# Mutating a minibinder against transcription elongation factor 1 homolog

The target, transcription elongation factor 1 homolog from Ecdysozoa: MGRRKSKRKGAPRKKNIQPLPILFDCPFCNHKQSCEAKLDKAKKIGRITCTVCQEFFQTHINYLTEAIDVFNDWIDACEEEN

The starting binder, an 88-residue minibinder: PPRPRRRISPGQLIQLRIQQLKYLRQRIHQDEEELRHLIREARRGRLSPERREQLFEQIERLIRRIERSRARIEIIQRILERLLRQEA

Predicted starting complex, target first:
Amino acid sequence: MGRRKSKRKGAPRKKNIQPLPILFDCPFCNHKQSCEAKLDKAKKIGRITCTVCQEFFQTHINYLTEAIDVFNDWIDACEEEN
Amino acid sequence: PPRPRRRISPGQLIQLRIQQLKYLRQRIHQDEEELRHLIREARRGRLSPERREQLFEQIERLIRRIERSRARIEIIQRILERLLRQEA
């Protein structure tokens, strides 16, 4: 019974697709992976906060939004602020 | 008025914009791969009404997300091009 049987369709893609990040480097204090994005899709609010320097950003989100989108919005806002 | 805080240096901004492009391109690749899988399922067999509706929603969600990702990449590329040109 050792024949794997089944179908080894099991090696369809060795494509090395890195998972999208959920923790981010802080643009102000530069601590690695210190920023966590939290998405409240019921209220349509996304917030990202650095646990080291307490900088944060909040933006509107929708059902398609992921953590990287909130981070991207933060970077856009930082550049536009000044 | 802006708060008296550190601003992001031009070099840091360039690196952050490069990271944004990397993540958005990765998401597009993943979404396109999933889209191909869902389309193949739709073509293979007769679907129950429930599965058909679920599949349609998944396909539309991926198409919209791909469109958003591409649009954002276009904007970020222009910003990055401007930042790099300032170094010249």
């Amino acid at each position: 019974m050792g024949r794997r049987k089944s179908k080894r369709k099991g090696a369809p893609r060795k494509k090395n697709i890195q998972p999208l990040p959920i923790l981010f480097d802080c643009p102000f204090c530069n601590h690695k992976q210190s920023c966590e994005a939290k998405l409240d899709k019921a209220k349509k609010i996304g917030r990202i906060t650095c646990t080291v320097c307490q900088e944060f950003f909040q933006t509107h989100i929708n059902y398609l939004t992921e953590a990287i989108d909130v981070f991207n919005d933060w970077i856009d806002a930082c550049e536009e602020e000044n | 008025p802006p708060r008296p805080r550190r601003r992001i240096s031009p070099g840091q901004l360039i690196q952050l914009r490069i990271q944004q492009l990397k993540y958005l391109r990765q998401r597009i690749h993943q979404d396109e791969e999933e889209l191909r899988h869902l389309i193949r399922e739709a073509r293979r067999g007769r679907l129950s009404p429930e599965r058909r509706e679920q599949l349609f929603e998944q396909i539309e969600r991926l198409i919209r997300r791909i469109e958003r990702s591409r649009a954002r990449i276009e904007i970020i590329q222009r910003i990055l091009e401007r930042l790099l040109r300032q170094e010249a």

The site centres on a target helix bearing hydrophobic I68, F71 and I75, polar N72, and acidic D69, D73, D76 and E79. Target loops around N16–F28 and Y63–E66 flank it. The binder approaches with an N-terminal loop and two helices.

All structures and all changes in binding come from computation, with no measurement to confirm them. Each trial mutates the running best, initially the starting binder, and is compared with it.

## The target helix and neighbouring E66

Trial 1 is Q12E+Q20M+R64I, and predicted binding is weaker. In the binder's first helix, M20 lies against target I68, F71 and N72 but cannot reproduce the glutamine's hydrogen bonds to N72. In the second, I64 loses the arginine's hydrogen bond to target Y63. Together these losses may outweigh the hydrogen bond that binder E12 gains with target N30.

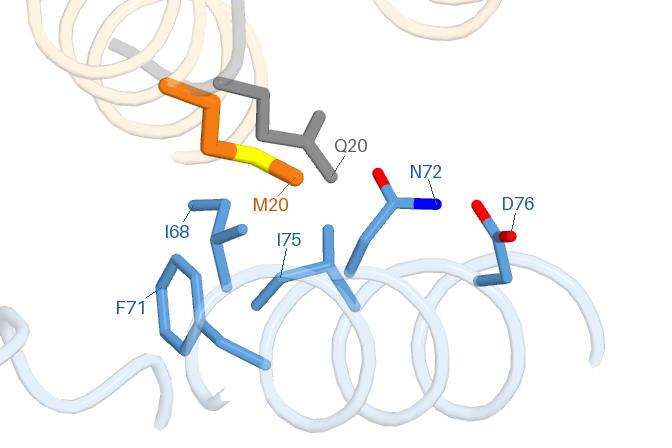
Q20M beside target I68, F71, N72 and I75, with the old side chain gray, the new one orange and target residues blue. Only one of the repeated predictions is pictured each time, with dashes for its possible hydrogen bonds; the discussion ignores those that don't recur across predictions.

Trial 2, Q26I+R72K+L83I, leaves predicted binding about the same. Binder I26 still touches target L20 but gives up a hydrogen bond to the Q18 backbone. Binder K72, in the second helix, keeps the salt bridge to target D76 while losing N72 and D73. Binder position 83 has little contact either way. The starting design stays.

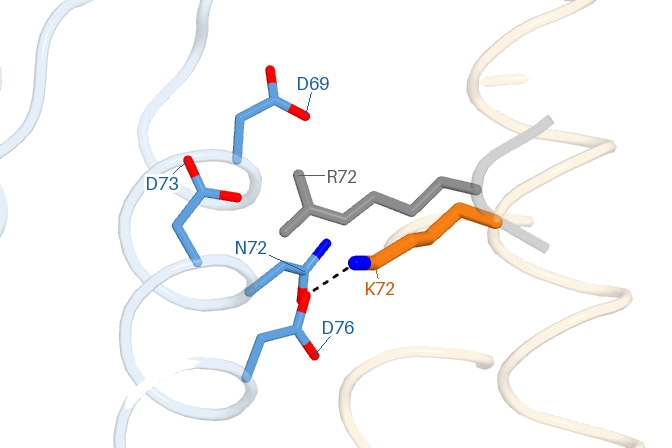
R72K with target D69, N72, D73 and D76.

Trial 3 makes Q20E+L24N, and the predicted effect is negative. No reliable bound arrangement emerges, so the new contacts cannot be read. Binder Q20 had hydrogen-bonded to target N72, while L24 grazed I68 and N72. A glutamate near this acidic helix is plausibly repelled, though the two mutations are not separated.

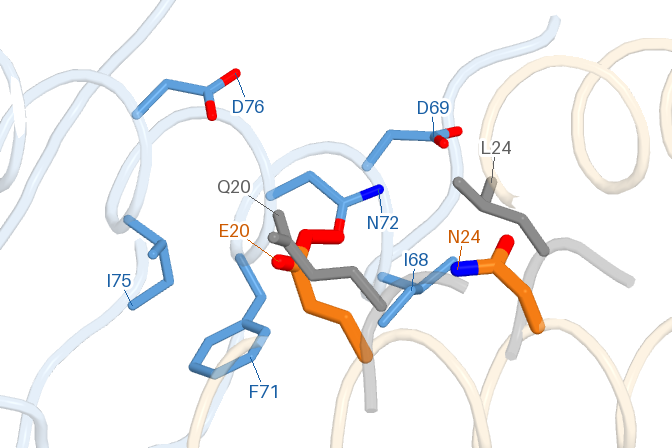
Q20E+L24N with target I68, D69, N72 and D76.

Trial 4, R27L, is predicted to destabilize the complex. The arginine, in the binder's first helix, rested against target L20 and I68 and formed salt bridges with E66 and D69. Leucine only brushes E66 and I68, so the likely cost is charge pairing lost without replacement.

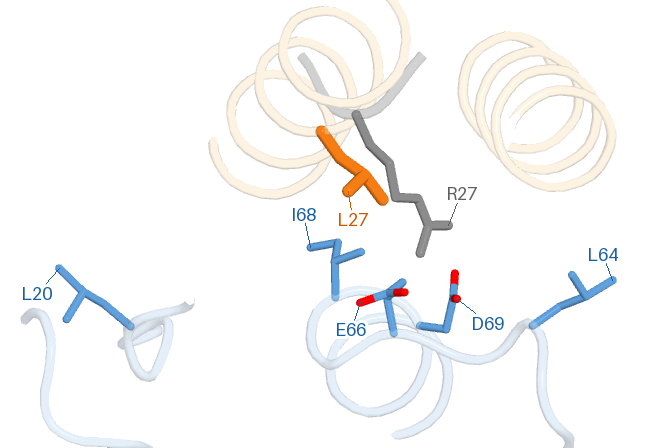
R27L among target L20, E66, I68 and D69.

In trial 5, R65I, the modelled interface deteriorates. This second-helix position trades a salt bridge with target E66 for nonpolar contact with L64, apparently a poor exchange. The starting design remains the running best.

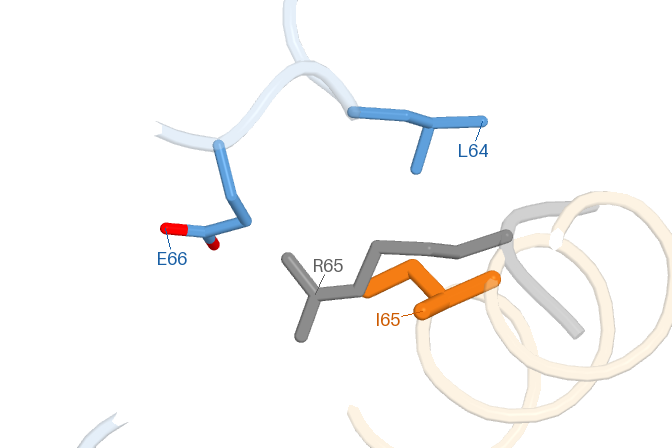
R65I beside target L64 and E66.

Trial 6 brings R17Y+I75R, and predicted binding is much stronger. In the first helix, binder R17 touched target I75 and paired with D76 and E79. Tyrosine lies against I75 and E79 and hydrogen-bonds to D76. In the second helix, binder I75 had no lasting contact, whereas R75 forms a salt bridge with target D76. The pair may work by adding an aromatic surface while relocating the positive charge. Both mutations are carried forward.

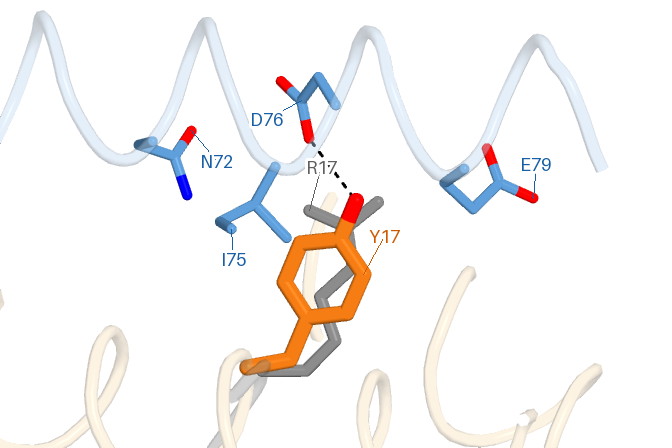
R17Y with target N72, I75, D76 and E79.

## The target's N-terminal loop and the acidic face

With R27L+Q30N+D31Y in trial 7, the modelled interface improves. Binder L27 keeps contact with target L20 but loses the salt bridges to E66 and D69. Binder N30, like glutamine, touches target I17 and hydrogen-bonds to the Q18 backbone. Binder Y31 hydrogen-bonds to target E66, where aspartate made no stable contact, and binder Y23 gains contacts with target L20, P21 and F24.

R27L alone was unfavourable on the starting design, so context seems to matter: removing an acid and supplying another partner for E66 may compensate. All three mutations join the running best.

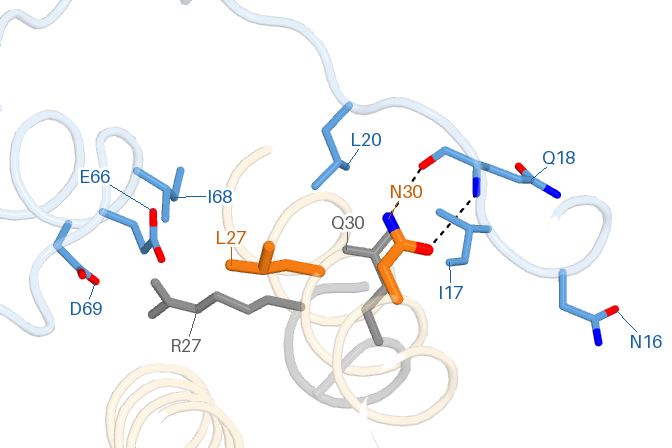
Q30N and R27L with target I17, Q18, L20, E66 and D69.

Trial 8, E33I, has a neutral predicted effect and is not kept. Both side chains at this first-helix position lie against target N16 and I17, suggesting that the contact does not need a charge.

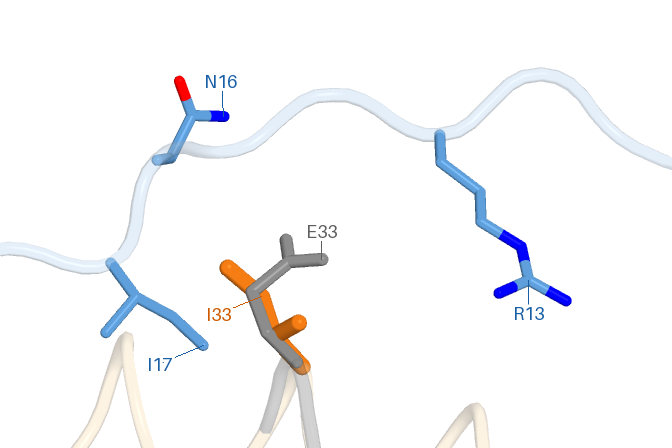
E33I near target R13, N16 and I17.

Trial 9, R75N, barely changes predicted binding. Arginine hydrogen-bonded to target N72 and paired with D76, whereas asparagine only grazes D76. That salt bridge thus looks dispensable, which points indirectly to binder Y17 as the larger contributor in trial 6. The running best retains R75.

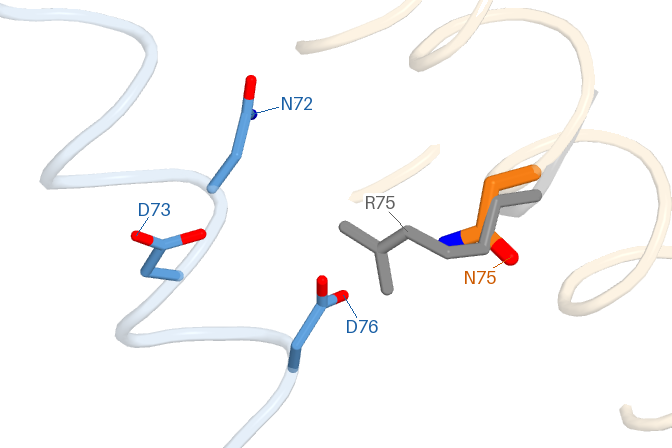
R75N with target N72, D73 and D76.

For trial 10, R72N+I76L+L83R, the predicted effect is negative. Binder R72 by now forms salt bridges with target D69 and D73 and a hydrogen bond with N72; asparagine offers only a hydrogen bond to D69. Binder L76 largely loses the isoleucine's contact with target N72. A new salt bridge from binder R83 to target E79 does not appear to repay these losses.

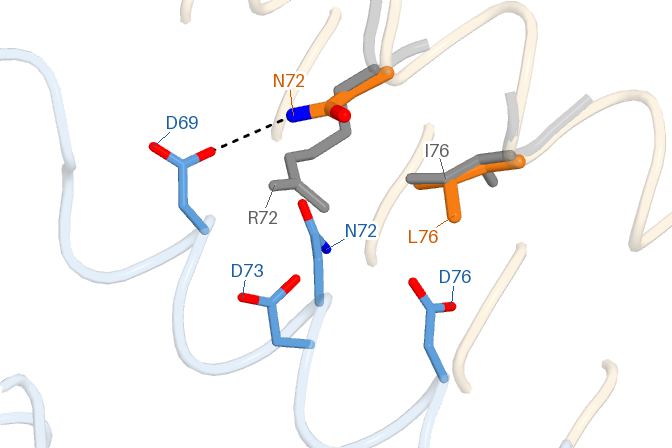
R72N+I76L facing target D69, N72, D73 and D76.

Trial 11, L13R, leaves the modelled interface about as good as before. Leucine, early in the first helix, rested against target E79, while arginine hydrogen-bonds to the backbone of target I75 and C78. Losses elsewhere, including binder R82's salt bridge to E79, may cancel the benefit. The mutation is dropped.

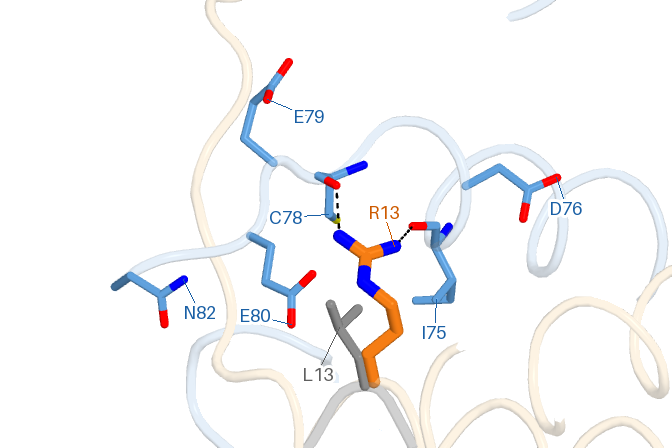
L13R near target I75, C78 and E79.

Trial 12, N30Q+Y31D+R68M, is predicted to destabilize the complex severely. None of the new side chains holds on to the target. Binder position 30 loses target I17 and Q18, position 31 loses E66, and position 68, in the second helix, loses L64, T65 and a salt bridge with D69.

Glutamine served at position 30 in earlier designs, so it is an unlikely sole cause. With L27 in place, restoring an acid and removing another arginine probably leaves target E66 and D69 poorly matched.

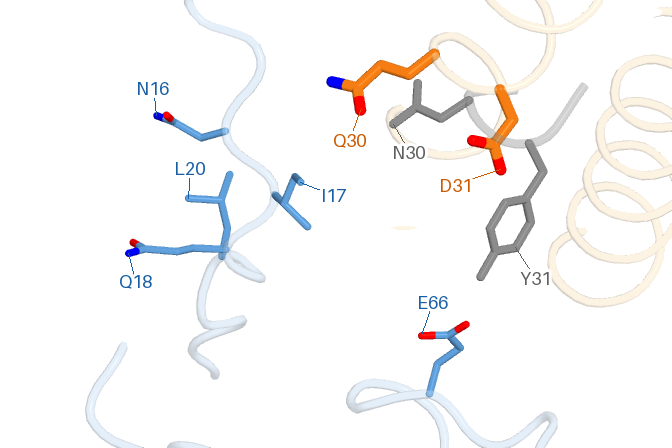
N30Q+Y31D with target I17, Q18 and E66.

Trial 13 is L24Y, and predicted binding is stronger. Tyrosine preserves the leucine's contact with target I68 and adds a hydrogen bond to D69. A ring tipped with a hydroxyl seems well suited to this spot on the first helix, which faces a hydrophobic residue next to an acid. Y24 is carried forward.

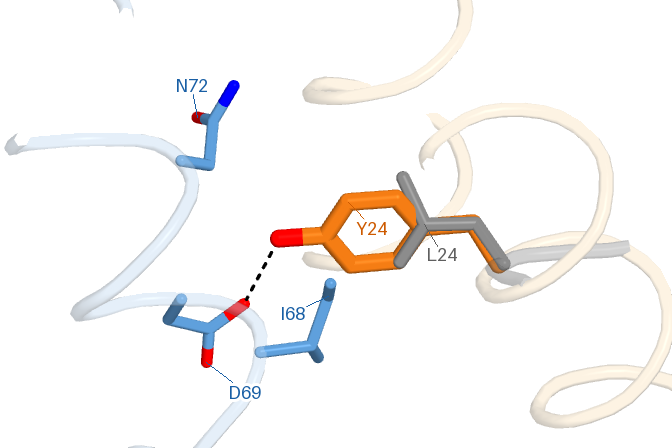
L24Y with target I68, D69 and N72.

## The binder's loop and the ends of its first helix

Trial 14, R7K+H37D, produces no clear predicted change and is set aside. In the binder's loop, K7 settles against target N82, which arginine only skimmed. Binder D37 forms a salt bridge with target K14 where histidine had no lasting partner. These peripheral gains may be offset as binder Q26 loses target L20 and binder E33 loses its hydrogen bond to N16.

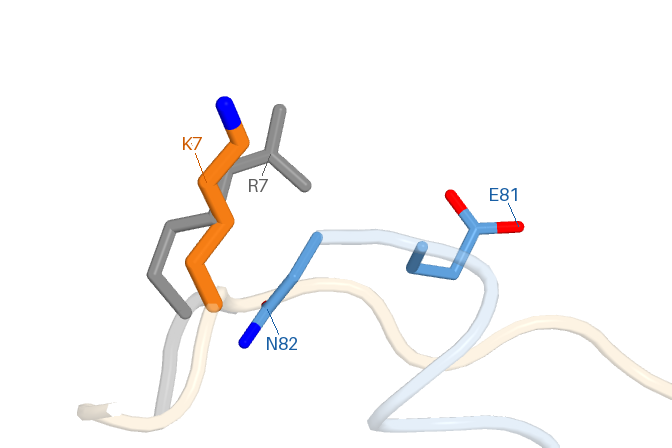
R7K beside target E81 and N82.

After I8V+R72K in trial 15, predicted binding is essentially unchanged. Valine in the binder's loop keeps the isoleucine's contacts with target P27, F28 and C78, and the backbone hydrogen bond to N82. Binder K72 loses target D69 but still engages N72 and D73. As in trial 2, lysine seems an adequate substitute. Neither mutation is kept.

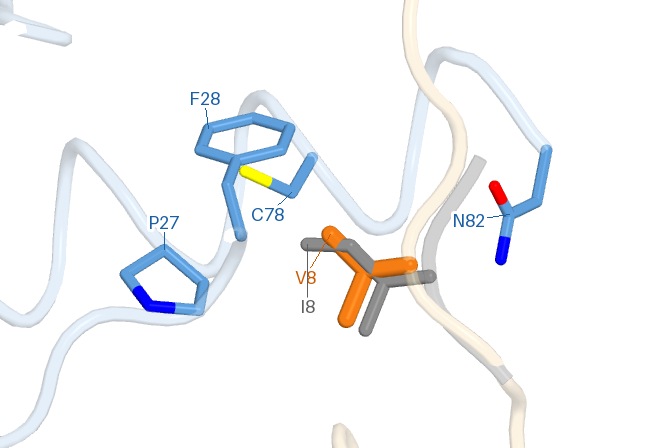
I8V among target P27, F28, C78 and N82.

Trial 16 makes Q12N+Y17L, and the modelled interface deteriorates sharply. Binder N12 preserves the glutamine's hydrogen bond to target N30. Binder L17 scarcely reaches target I75 and loses the tyrosine's contacts with D76 and E79. Position 17 is therefore the likelier cause, though it is not mutated alone.

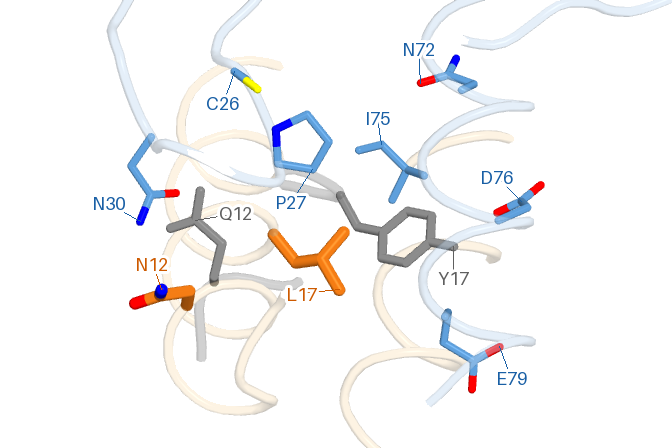
Y17L and Q12N with target N30, I75, D76 and E79.

## What this target wants

The best design overall comes from trial 13 and carries R17Y+L24Y+R27L+Q30N+D31Y+I75R. Its interface is modelled with confidence, and its predicted binding is much stronger than that of the starting binder.

Its sequence: PPRPRRRISPGQLIQLYIQQLKYYRQLIHNYEEELRHLIREARRGRLSPERREQLFEQIERLIRRIERSRARIERIQRILERLLRQEA

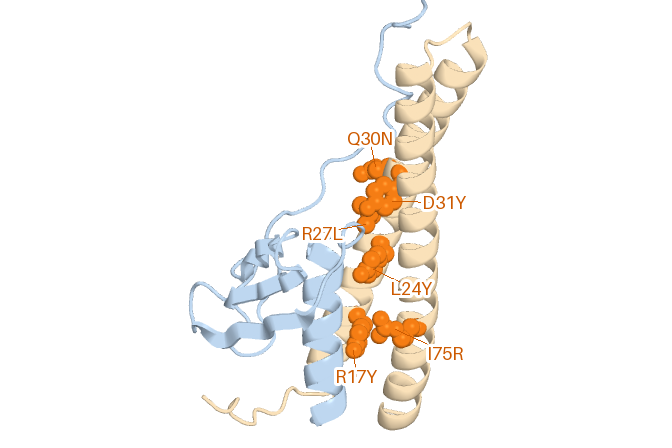
The final complex, with the target pale blue, the binder pale orange and the side chains that differ from the start as orange spheres.

The predictions favor tyrosines along the binder's first helix, where a ring can cover target surface while its hydroxyl reaches an acid. Binder Y17 meets target I75, D76 and E79, Y24 meets I68 and D69, and Y31 meets E66. Only Y24 is tested in isolation. Around them, the models support glutamine at binder position 20 for target N72 and an amide at 30 for the Q18 backbone. Binder I8, L16 and Y23 cover the hydrophobic patches around target P27 and P21, with valine also tolerated at 8.

On the second helix, the predictions favor positive charge facing the target's acids: arginine at binder position 65 and, on the evidence of combined mutations, arginine at 68 and arginine or lysine at 72. Binder positions 13, 33 and 75 accept the substitutions tried, and extra peripheral salt bridges bring no clear predicted gain.

The changes to avoid, on these predictions, are acids at binder positions 20 and 31, leucine in place of Y17, and hydrophobic replacements that remove a partner from target E66 or D69 without supplying another.